A phenylalanine on a helix of fungal small nuclear ribonucleoprotein E sets its aromatic ring beside a stretch of strand, with charged loop residues nearby. That surface is the target site, and the binder is a 124-residue nanobody.

Target sequence: MSVIMAIARAEVKSPLNPSNMSGSAKVTKIMVQPINLIFRFLQQRSKVQIWLYEQTDIRIEGRIIGFDEFMSLVLDEAAEVTIKDGKRRELGRILLKGDNISLLRGE

Starting binder: QVKLEESGGGSVQTGGSLRLTCAASGRTSSIKLYGWFRQAPGKEREFVSGILLRSGITGYADSVKGRFTISRDNAKNTVDLQMNSLKPEDTAIYYCAAIDRAIFPIDPEDYIYWGQGTQVTVSS

Predicted complex (target, then binder):
Amino acid sequence: MSVIMAIARAEVKSPLNPSNMSGSAKVTKIMVQPINLIFRFLQQRSKVQIWLYEQTDIRIEGRIIGFDEFMSLVLDEAAEVTIKDGKRRELGRILLKGDNISLLRGE
Amino acid sequence: QVKLEESGGGSVQTGGSLRLTCAASGRTSSIKLYGWFRQAPGKEREFVSGILLRSGITGYADSVKGRFTISRDNAKNTVDLQMNSLKPEDTAIYYCAAIDRAIFPIDPEDYIYWGQGTQVTVSS
Repeated sequence: MSVIMAIARAEVKSPLNPSNMSGSAKVTKIMVQPINLIFRFLQQRSKVQIWLYEQTDIRIEGRIIGFDEFMSLVLDEAAEVTIKDGKRRELGRILLKGDNISLLRGE
Repeated sequence: QVKLEESGGGSVQTGGSLRLTCAASGRTSSIKLYGWFRQAPGKEREFVSGILLRSGITGYADSVKGRFTISRDNAKNTVDLQMNSLKPEDTAIYYCAAIDRAIFPIDPEDYIYWGQGTQVTVSS
């Protein structure tokens, strides 16, 4: 349960007075925040770096061109990059299942 | 076969509001995502807003965020775009689009079904 949402460092600005939890302004941090970050990268056409949950010796780089409701990503210009020596293997356009993502970062 | 028909376009003054409706007919059960695009004179067709039908996840172009709201009515097979605080820069032909995959892209080339468009003109 803590996977992608726990890694996202985005934080809704909180006031200096944390005891003020009235209903005047509500921000939900559940599914919406991870989707907003992905959508921003999609719009910006920026390259992202992705670390995998069960394979720590590589990372994936690419441009997000689409996503689904399970946070799977369609990446273009994707490459597999070996962490140890930086070797790249070009993958082209891929679907990366959201379950495999441990960290997603802009360049 | 899916047909999309836009309505609600017209002319308004800066600061005004319009509500566009996209009505879908035909095999509408296959539609998984609606999008709104627009094309201003001399420019490429650009993404405005979209909604994944099953989850209700929405997305907006930065230029319209906070001013436009997309919503759906599954019983009527319609998707609306409420456009508030309109600016002259919003002047364009607005197109409803749809795809039969639950993937949220923003490139027009990834959308399968298209309406004929409705003109929105915002005068200063």

Structures and binding effects here are all computed, not measured, and may be mistaken. Numbering runs sequentially along each chain, with no antibody scheme.

The helix residue is the target's Phe39, contacted at the start by binder Phe47 in the framework and Phe104 and Ile106 in CDR3. The binder's CDR2 gathers around target Glu69. Each round makes replacements in the incumbent, the best binder so far.

## Round 1

Once leucine 53 to lysine, threonine 58 to serine and aspartate 100 to threonine are in place, the binder is predicted to grip more loosely than the incumbent. None of these positions holds a steady target contact before or after, and binder Leu52 actually gains packing against target Glu69. The contacts leave the loss unexplained, and the starting design stays.

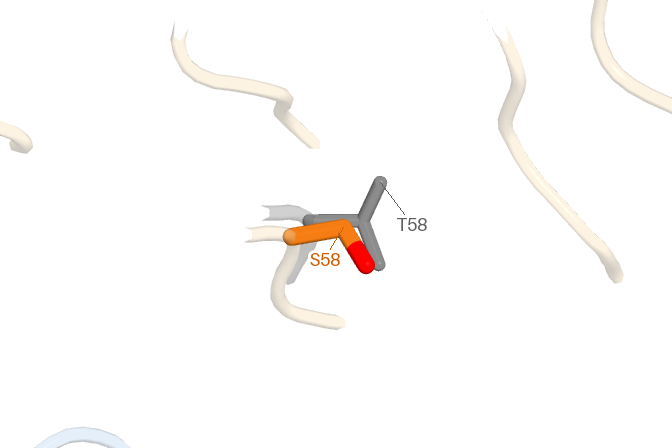
Threonine 58 to serine, old side chain gray and new orange, with no target residue (blue in close-ups) near enough to draw. Dashes in these pictures mark polar contacts in a single prediction; the description keeps to bonds found in a majority of the models.

## Round 2

Bottom line on isoleucine 57 to asparagine, phenylalanine 104 to glycine and proline 105 to glutamine: much poorer predicted binding. In the incumbent, Phe104 lies against target Phe39 and Phe67 and shares a backbone hydrogen bond with the latter, while Ile57 meets target Ile35 and Glu69. The variant cannot be placed reliably, plausibly because so much nonpolar surface is gone.

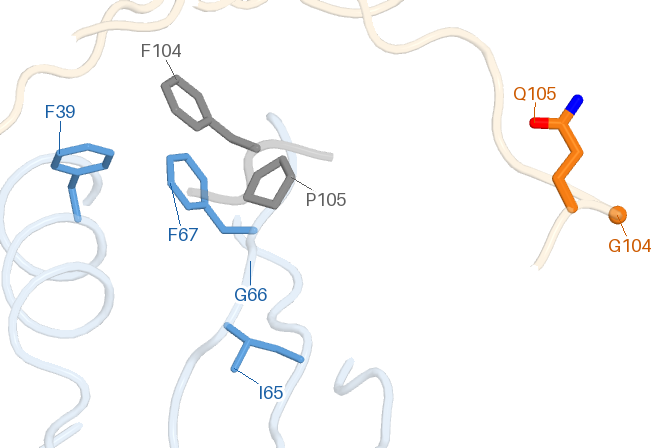
Phenylalanine 104 to glycine and proline 105 to glutamine, overlaid on the earlier pose by target Phe39, Ile65 and Phe67.

## Round 3

The short version for glycine 59 to serine, proline 105 to threonine and isoleucine 106 to valine: binding is expected to worsen. The incumbent's Ile106 rests on Phe39, Leu42 and Gln43 of the target helix, and the other two positions only graze the target. Valine, one carbon smaller, may cover the helix less well, though there is no dependable pose to check.

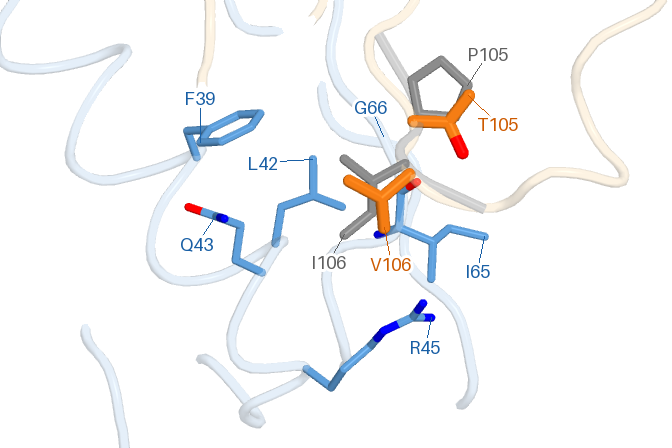
Isoleucine 106 to valine and proline 105 to threonine, overlaid on the earlier pose near target Phe39, Leu42 and Gln43.

## Round 4

With serine 55 to glycine, alanine 102 to serine and phenylalanine 104 to tyrosine, the expected grip is far looser than the incumbent's. Binder Ser55 ordinarily leans on target Glu69, and Ala102 brushes target residues 67 to 69. Tyrosine keeps the ring at 104 but adds a hydroxyl, which may be costly to bury among the target's phenylalanines. The variant's placement is uncertain.

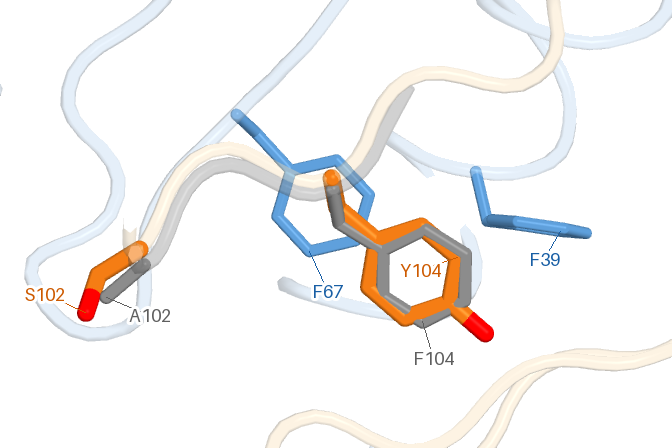
Phenylalanine 104 to tyrosine and alanine 102 to serine, overlaid on the earlier pose beside target Phe39 and Phe67.

## Round 5

Bottom line on arginine 101 to alanine, aspartate 110 to glutamate and tyrosine 111 to phenylalanine: improved predicted binding. Asp110 has no steady partner, whereas Glu110 forms a salt bridge with target Arg93, probably because its extra methylene extends the charge's reach.

Positions 101 and 111 still make no lasting contact, though they may contribute indirectly. The gain comes despite binder Lys65 now sitting near the like-charged target Arg40. All three replacements carry forward.

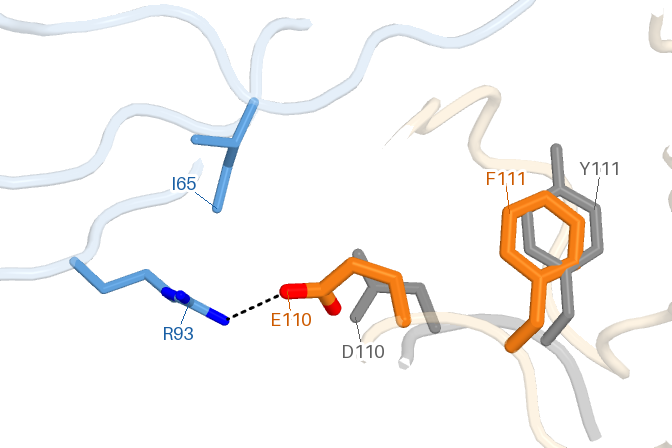
Aspartate 110 to glutamate and tyrosine 111 to phenylalanine, with target Ile65 and Arg93.

## Round 6

The short version for phenylalanine 104 to leucine, isoleucine 106 to leucine and glutamate 110 to lysine: much worse modelled binding. No trustworthy pose emerges. Lysine would bring a positive charge to target Arg93 in place of the salt bridge. The leucines stay hydrophobic, but losing a ring and shifting a branch may spoil the fit around target Phe39.

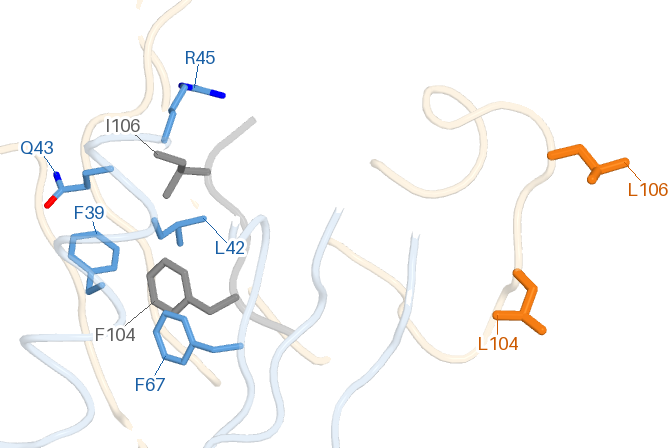
Isoleucine 106 and phenylalanine 104 each to leucine, overlaid on the earlier pose by target Phe39, Leu42 and Phe67.

## Round 7

After isoleucine 103 to glutamine, phenylalanine 104 to tryptophan and glutamate 110 to leucine, the binder is predicted to hold far more loosely. The incumbent's Ile103 covers Gly66 and Val74 on the target's strands, a patch offering little to a polar amide. Tryptophan may be too bulky, and leucine cannot pair with target Arg93. With the pose unresolved, these remain inferences.

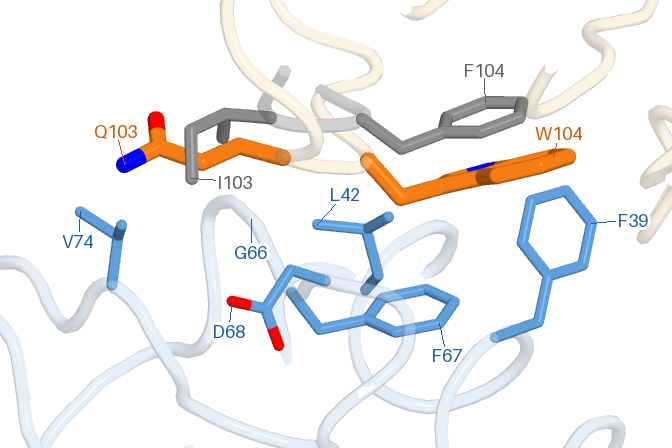
Phenylalanine 104 to tryptophan and isoleucine 103 to glutamine, with target Phe39, Gly66, Phe67 and Val74.

## Round 8

Bottom line on serine 55 to alanine, proline 105 to valine and isoleucine 112 to aspartate: better computed binding. Ala55 sits against target Glu69 as serine does, so that contact needs no hydroxyl. Val105 only skims target Ile65 and Gly66, position 112 stays without a partner, and binder Ile106 loses its packing with target Phe39. Nothing here clearly accounts for the gain, but the variant becomes the incumbent.

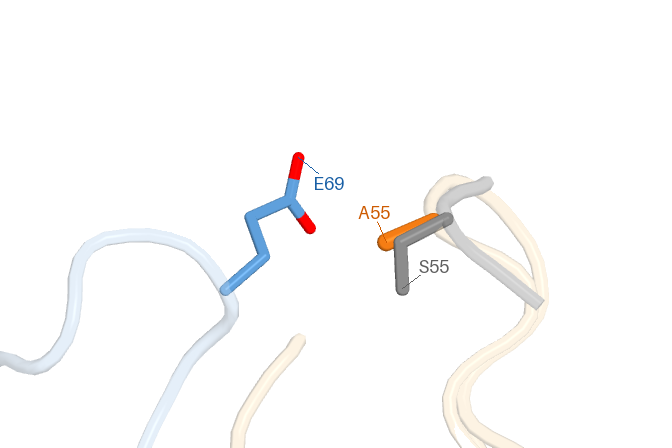
Serine 55 to alanine, beside target Glu69.

## Round 9

The short version for isoleucine 57 to leucine, glycine 59 to glutamate and phenylalanine 104 to glutamate: binding is predicted to be far weaker. Binder Gly59 and Phe104 both adjoin target Phe39, so two carboxylates could end up shedding water against a nonpolar ring. Leucine may also disturb the fit that Ile57 has with target Ile35, Phe67 and Glu69. The complex is too uncertain to distinguish these effects.

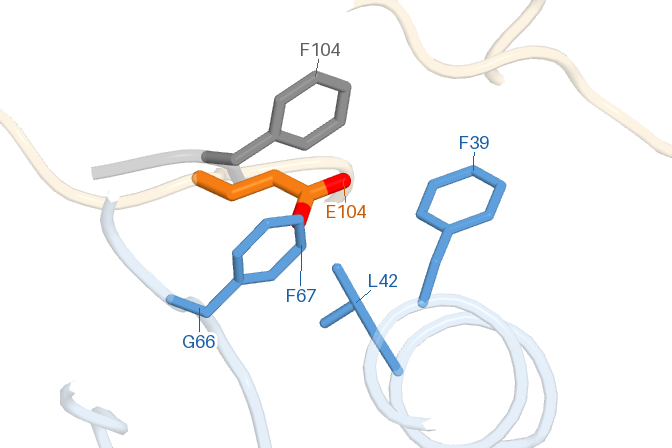
Phenylalanine 104 to glutamate, overlaid on the earlier pose among target Phe39, Leu42, Gly66 and Phe67.

## Round 10

Given leucine 52 to isoleucine, isoleucine 57 to valine and phenylalanine 104 to tyrosine, the modelled grip is much looser than the incumbent's. Leu52 only brushes target Asp68 and Glu69, and valine trims a packing side chain at 57. Tyr104 again appears in a variant with no reliable pose, this time with different companions, which casts suspicion on its hydroxyl without isolating it.

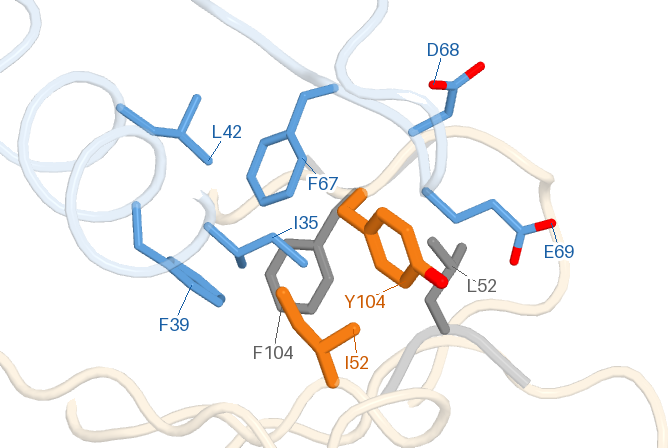
Phenylalanine 104 to tyrosine and leucine 52 to isoleucine, with target Phe39, Phe67, Asp68 and Glu69.

## Round 11

Bottom line on leucine 53 to lysine, alanine 55 to serine and alanine 101 to glutamate: predicted binding essentially unaffected. Serine keeps the contact with target Glu69. The new charges at 53 and 101 land where neither old nor new side chains engage the target, which may be why they are tolerated here. The incumbent stays.

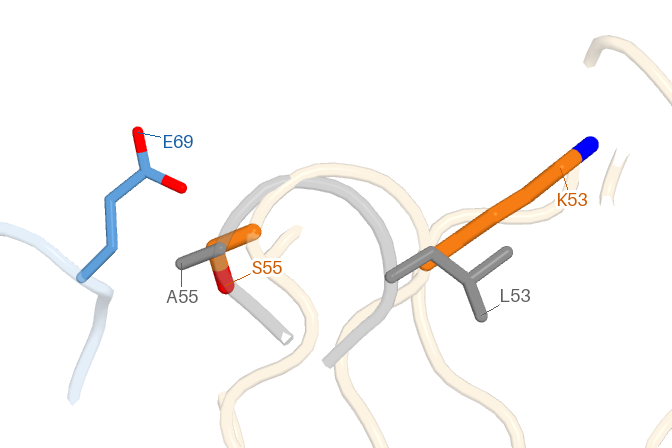
Alanine 55 to serine and leucine 53 to lysine, with target Glu69.

## Round 12

The short version for serine 30 to arginine, leucine 33 to alanine and isoleucine 99 to arginine: binding is expected to improve. The first two lie in CDR1 and the third in CDR3, and none touches the target consistently in either form. Loop shape or long-range electrostatics could be involved, but the contacts supply no explanation. All three join the incumbent.

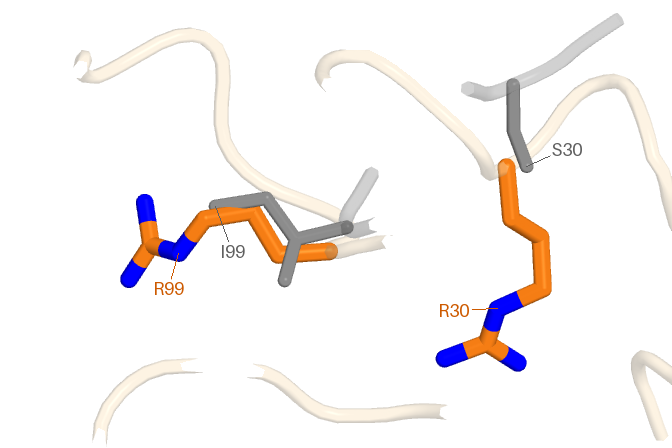
Serine 30 and isoleucine 99 each to arginine, with no target residue close enough to draw.

## Round 13

Once valine 105 to tyrosine, isoleucine 106 to glutamate and aspartate 107 to tryptophan are in, the binder is expected to grip far more loosely. Yet new contacts appear: Tyr105 lies on target Ile65, Gly66 and Val74, and Glu106 meets target Phe39 and Leu42 while hydrogen bonding to Gln43.

Trp107 rests on target Arg45 and Ile65, but gives up aspartate's salt bridge to that arginine, and binder Ile103 loses target Asp68. The broken bridge and a charge on the nonpolar helix face plausibly outweigh the added packing.

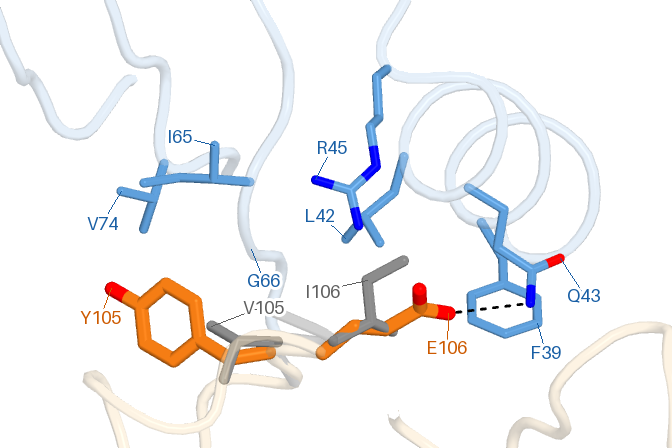
Isoleucine 106 to glutamate and valine 105 to tyrosine, with target Phe39, Leu42, Gln43, Ile65 and Val74.

## Round 14

Bottom line on leucine 53 to lysine, alanine 55 to serine and phenylalanine 111 to tyrosine: poorer modelled binding. Position 55 still touches target Glu69, and 53 and 111 remain unengaged. However, binder Arg54, between two of the replacements, loses its salt bridge to Glu69. That may explain the drop, although the same flanking pair passes without this loss in round 11.

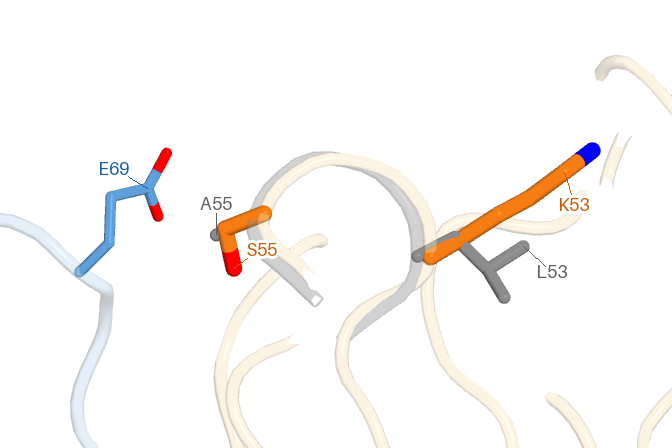
Alanine 55 to serine and leucine 53 to lysine, shown with target Glu69.

## Round 15

The short version for arginine 54 to isoleucine, isoleucine 57 to alanine and isoleucine 103 to leucine: much worse computed binding. Leu103 retains the contacts with target Gly66, Phe67, Asp68 and Val74, so CDR2 is the likelier cause. Ile54 merely grazes target Glu69 where arginine forms a salt bridge, and Ala57 trades packing against Glu69 for a faint touch on target Ile35.

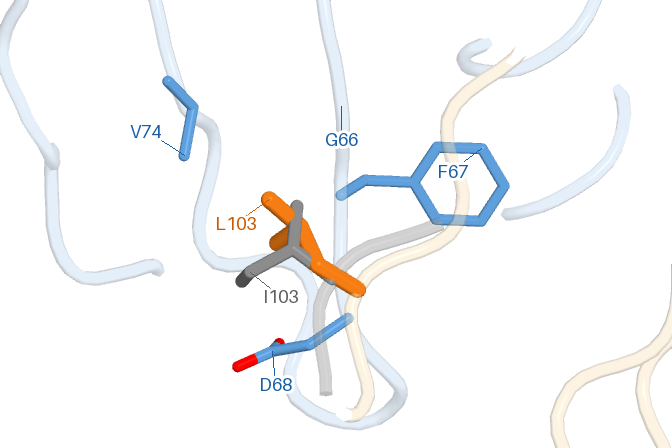
Isoleucine 103 to leucine, against target Gly66, Phe67, Asp68 and Val74.

## Round 16

With arginine 54 to leucine, aspartate 107 to glutamate and glutamate 110 to asparagine, the predicted grip is far looser than the incumbent's. Glu107 preserves the salt bridge to target Arg45, but neutral Leu54 and Asn110 forfeit those to target Glu69 and Arg93, probably the main cost. Binder Ile57 gains target Ile35, while binder Ile103 loses target Val74.

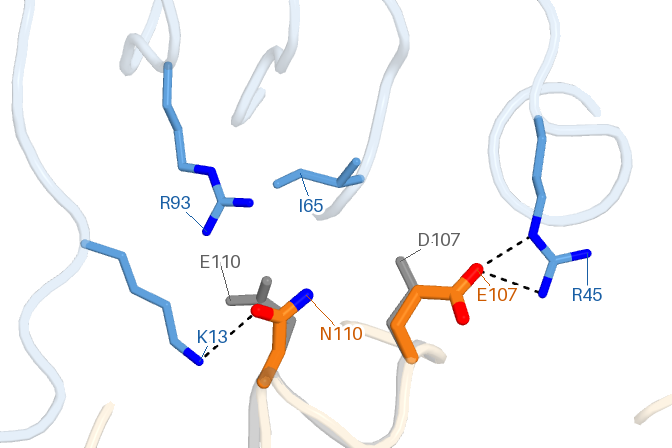
Glutamate 110 to asparagine and aspartate 107 to glutamate, the old binder overlaid on the new pose, near target Arg45 and Arg93.

## Round 17

Bottom line on alanine 55 to serine, aspartate 100 to threonine and phenylalanine 111 to tyrosine: computed binding about unchanged. Ser55 maintains the contact with target Glu69, and the other two positions have no steady partner either way. Round 14 differs only in changing 53 instead of 100, suggesting that Lys53 is unhelpful in this background. The incumbent is kept.

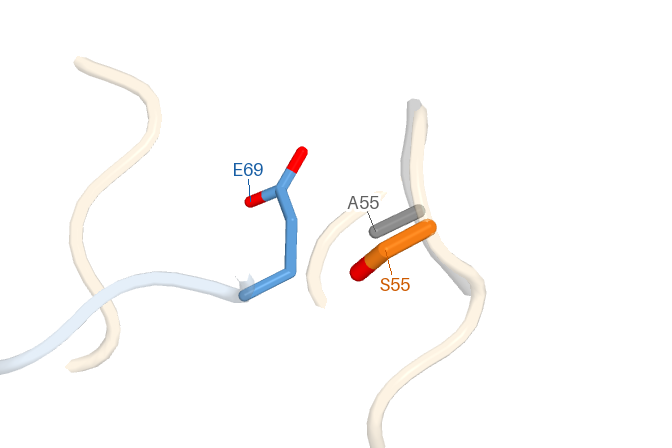
Alanine 55 to serine, next to target Glu69.

## Round 18

The short version for glycine 59 to leucine, phenylalanine 104 to asparagine and isoleucine 106 to proline: far worse predicted binding. Asparagine removes the ring facing target Phe39 and Phe67, proline constrains the backbone beside target Leu42 and Gln43, and leucine may crowd Phe39. Any of these could explain why no convincing pose is found.

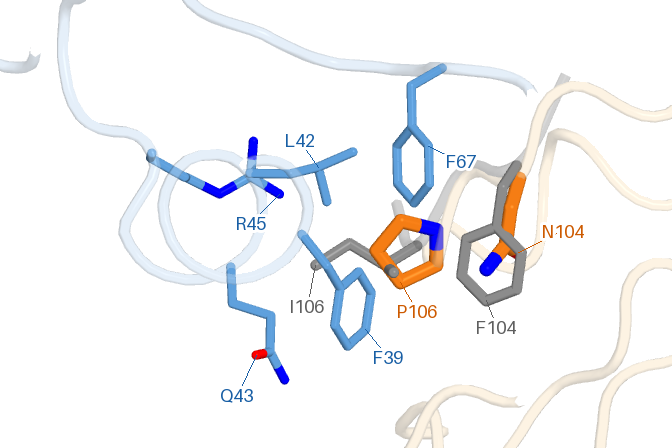
Phenylalanine 104 to asparagine and isoleucine 106 to proline, with target Phe39, Leu42, Gln43 and Phe67.

## What the predictions favor

The best design is the incumbent from round 12, which also carries the replacements of rounds 5 and 8. It is predicted to bind far better than the start, with a confidently modelled interface.

Final binder: QVKLEESGGGSVQTGGSLRLTCAASGRTSRIKAYGWFRQAPGKEREFVSGILLRAGITGYADSVKGRFTISRDNAKNTVDLQMNSLKPEDTAIYYCAARDAAIFVIDPEEFDYWGQGTQVTVSS

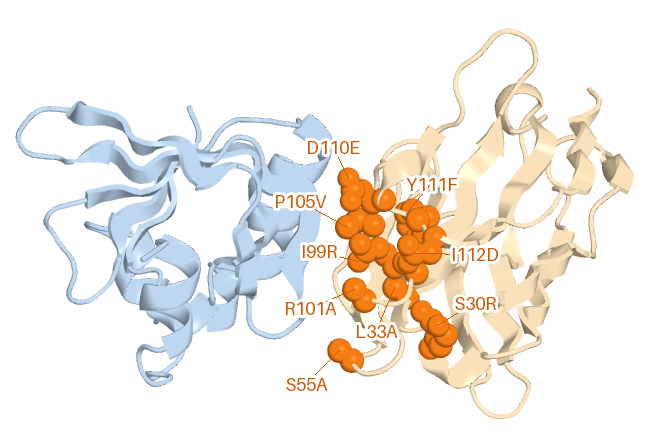
The whole final complex, target pale blue and binder pale orange, with side chains that differ from the start as orange spheres.

The predictions favor a hydrophobic center in CDR3: Ile103 on the target's strands, Phe104 against target Phe39 and Phe67, and Ile106 on target Leu42 and Gln43. Every variant lacking Phe104 fares far worse, though none changes it alone. The framework adds Phe47 against target Phe39 and a hydrogen bond from the Tyr60 backbone to target Gln43.

Around that center they favor complementary charges: binder Arg54 for target Glu69, an acid at 107 for target Arg45, and glutamate at 110 for target Arg93. Alanine or serine suits binder position 55, with isoleucine at 57 completing the packing around target Glu69.

Since replacements always come in groups, single-position advice is inferred. The predictions argue against resizing or adding polarity to the ring at 104, putting charge against the nonpolar helix face, and giving up a salt bridge, even in exchange for more packing.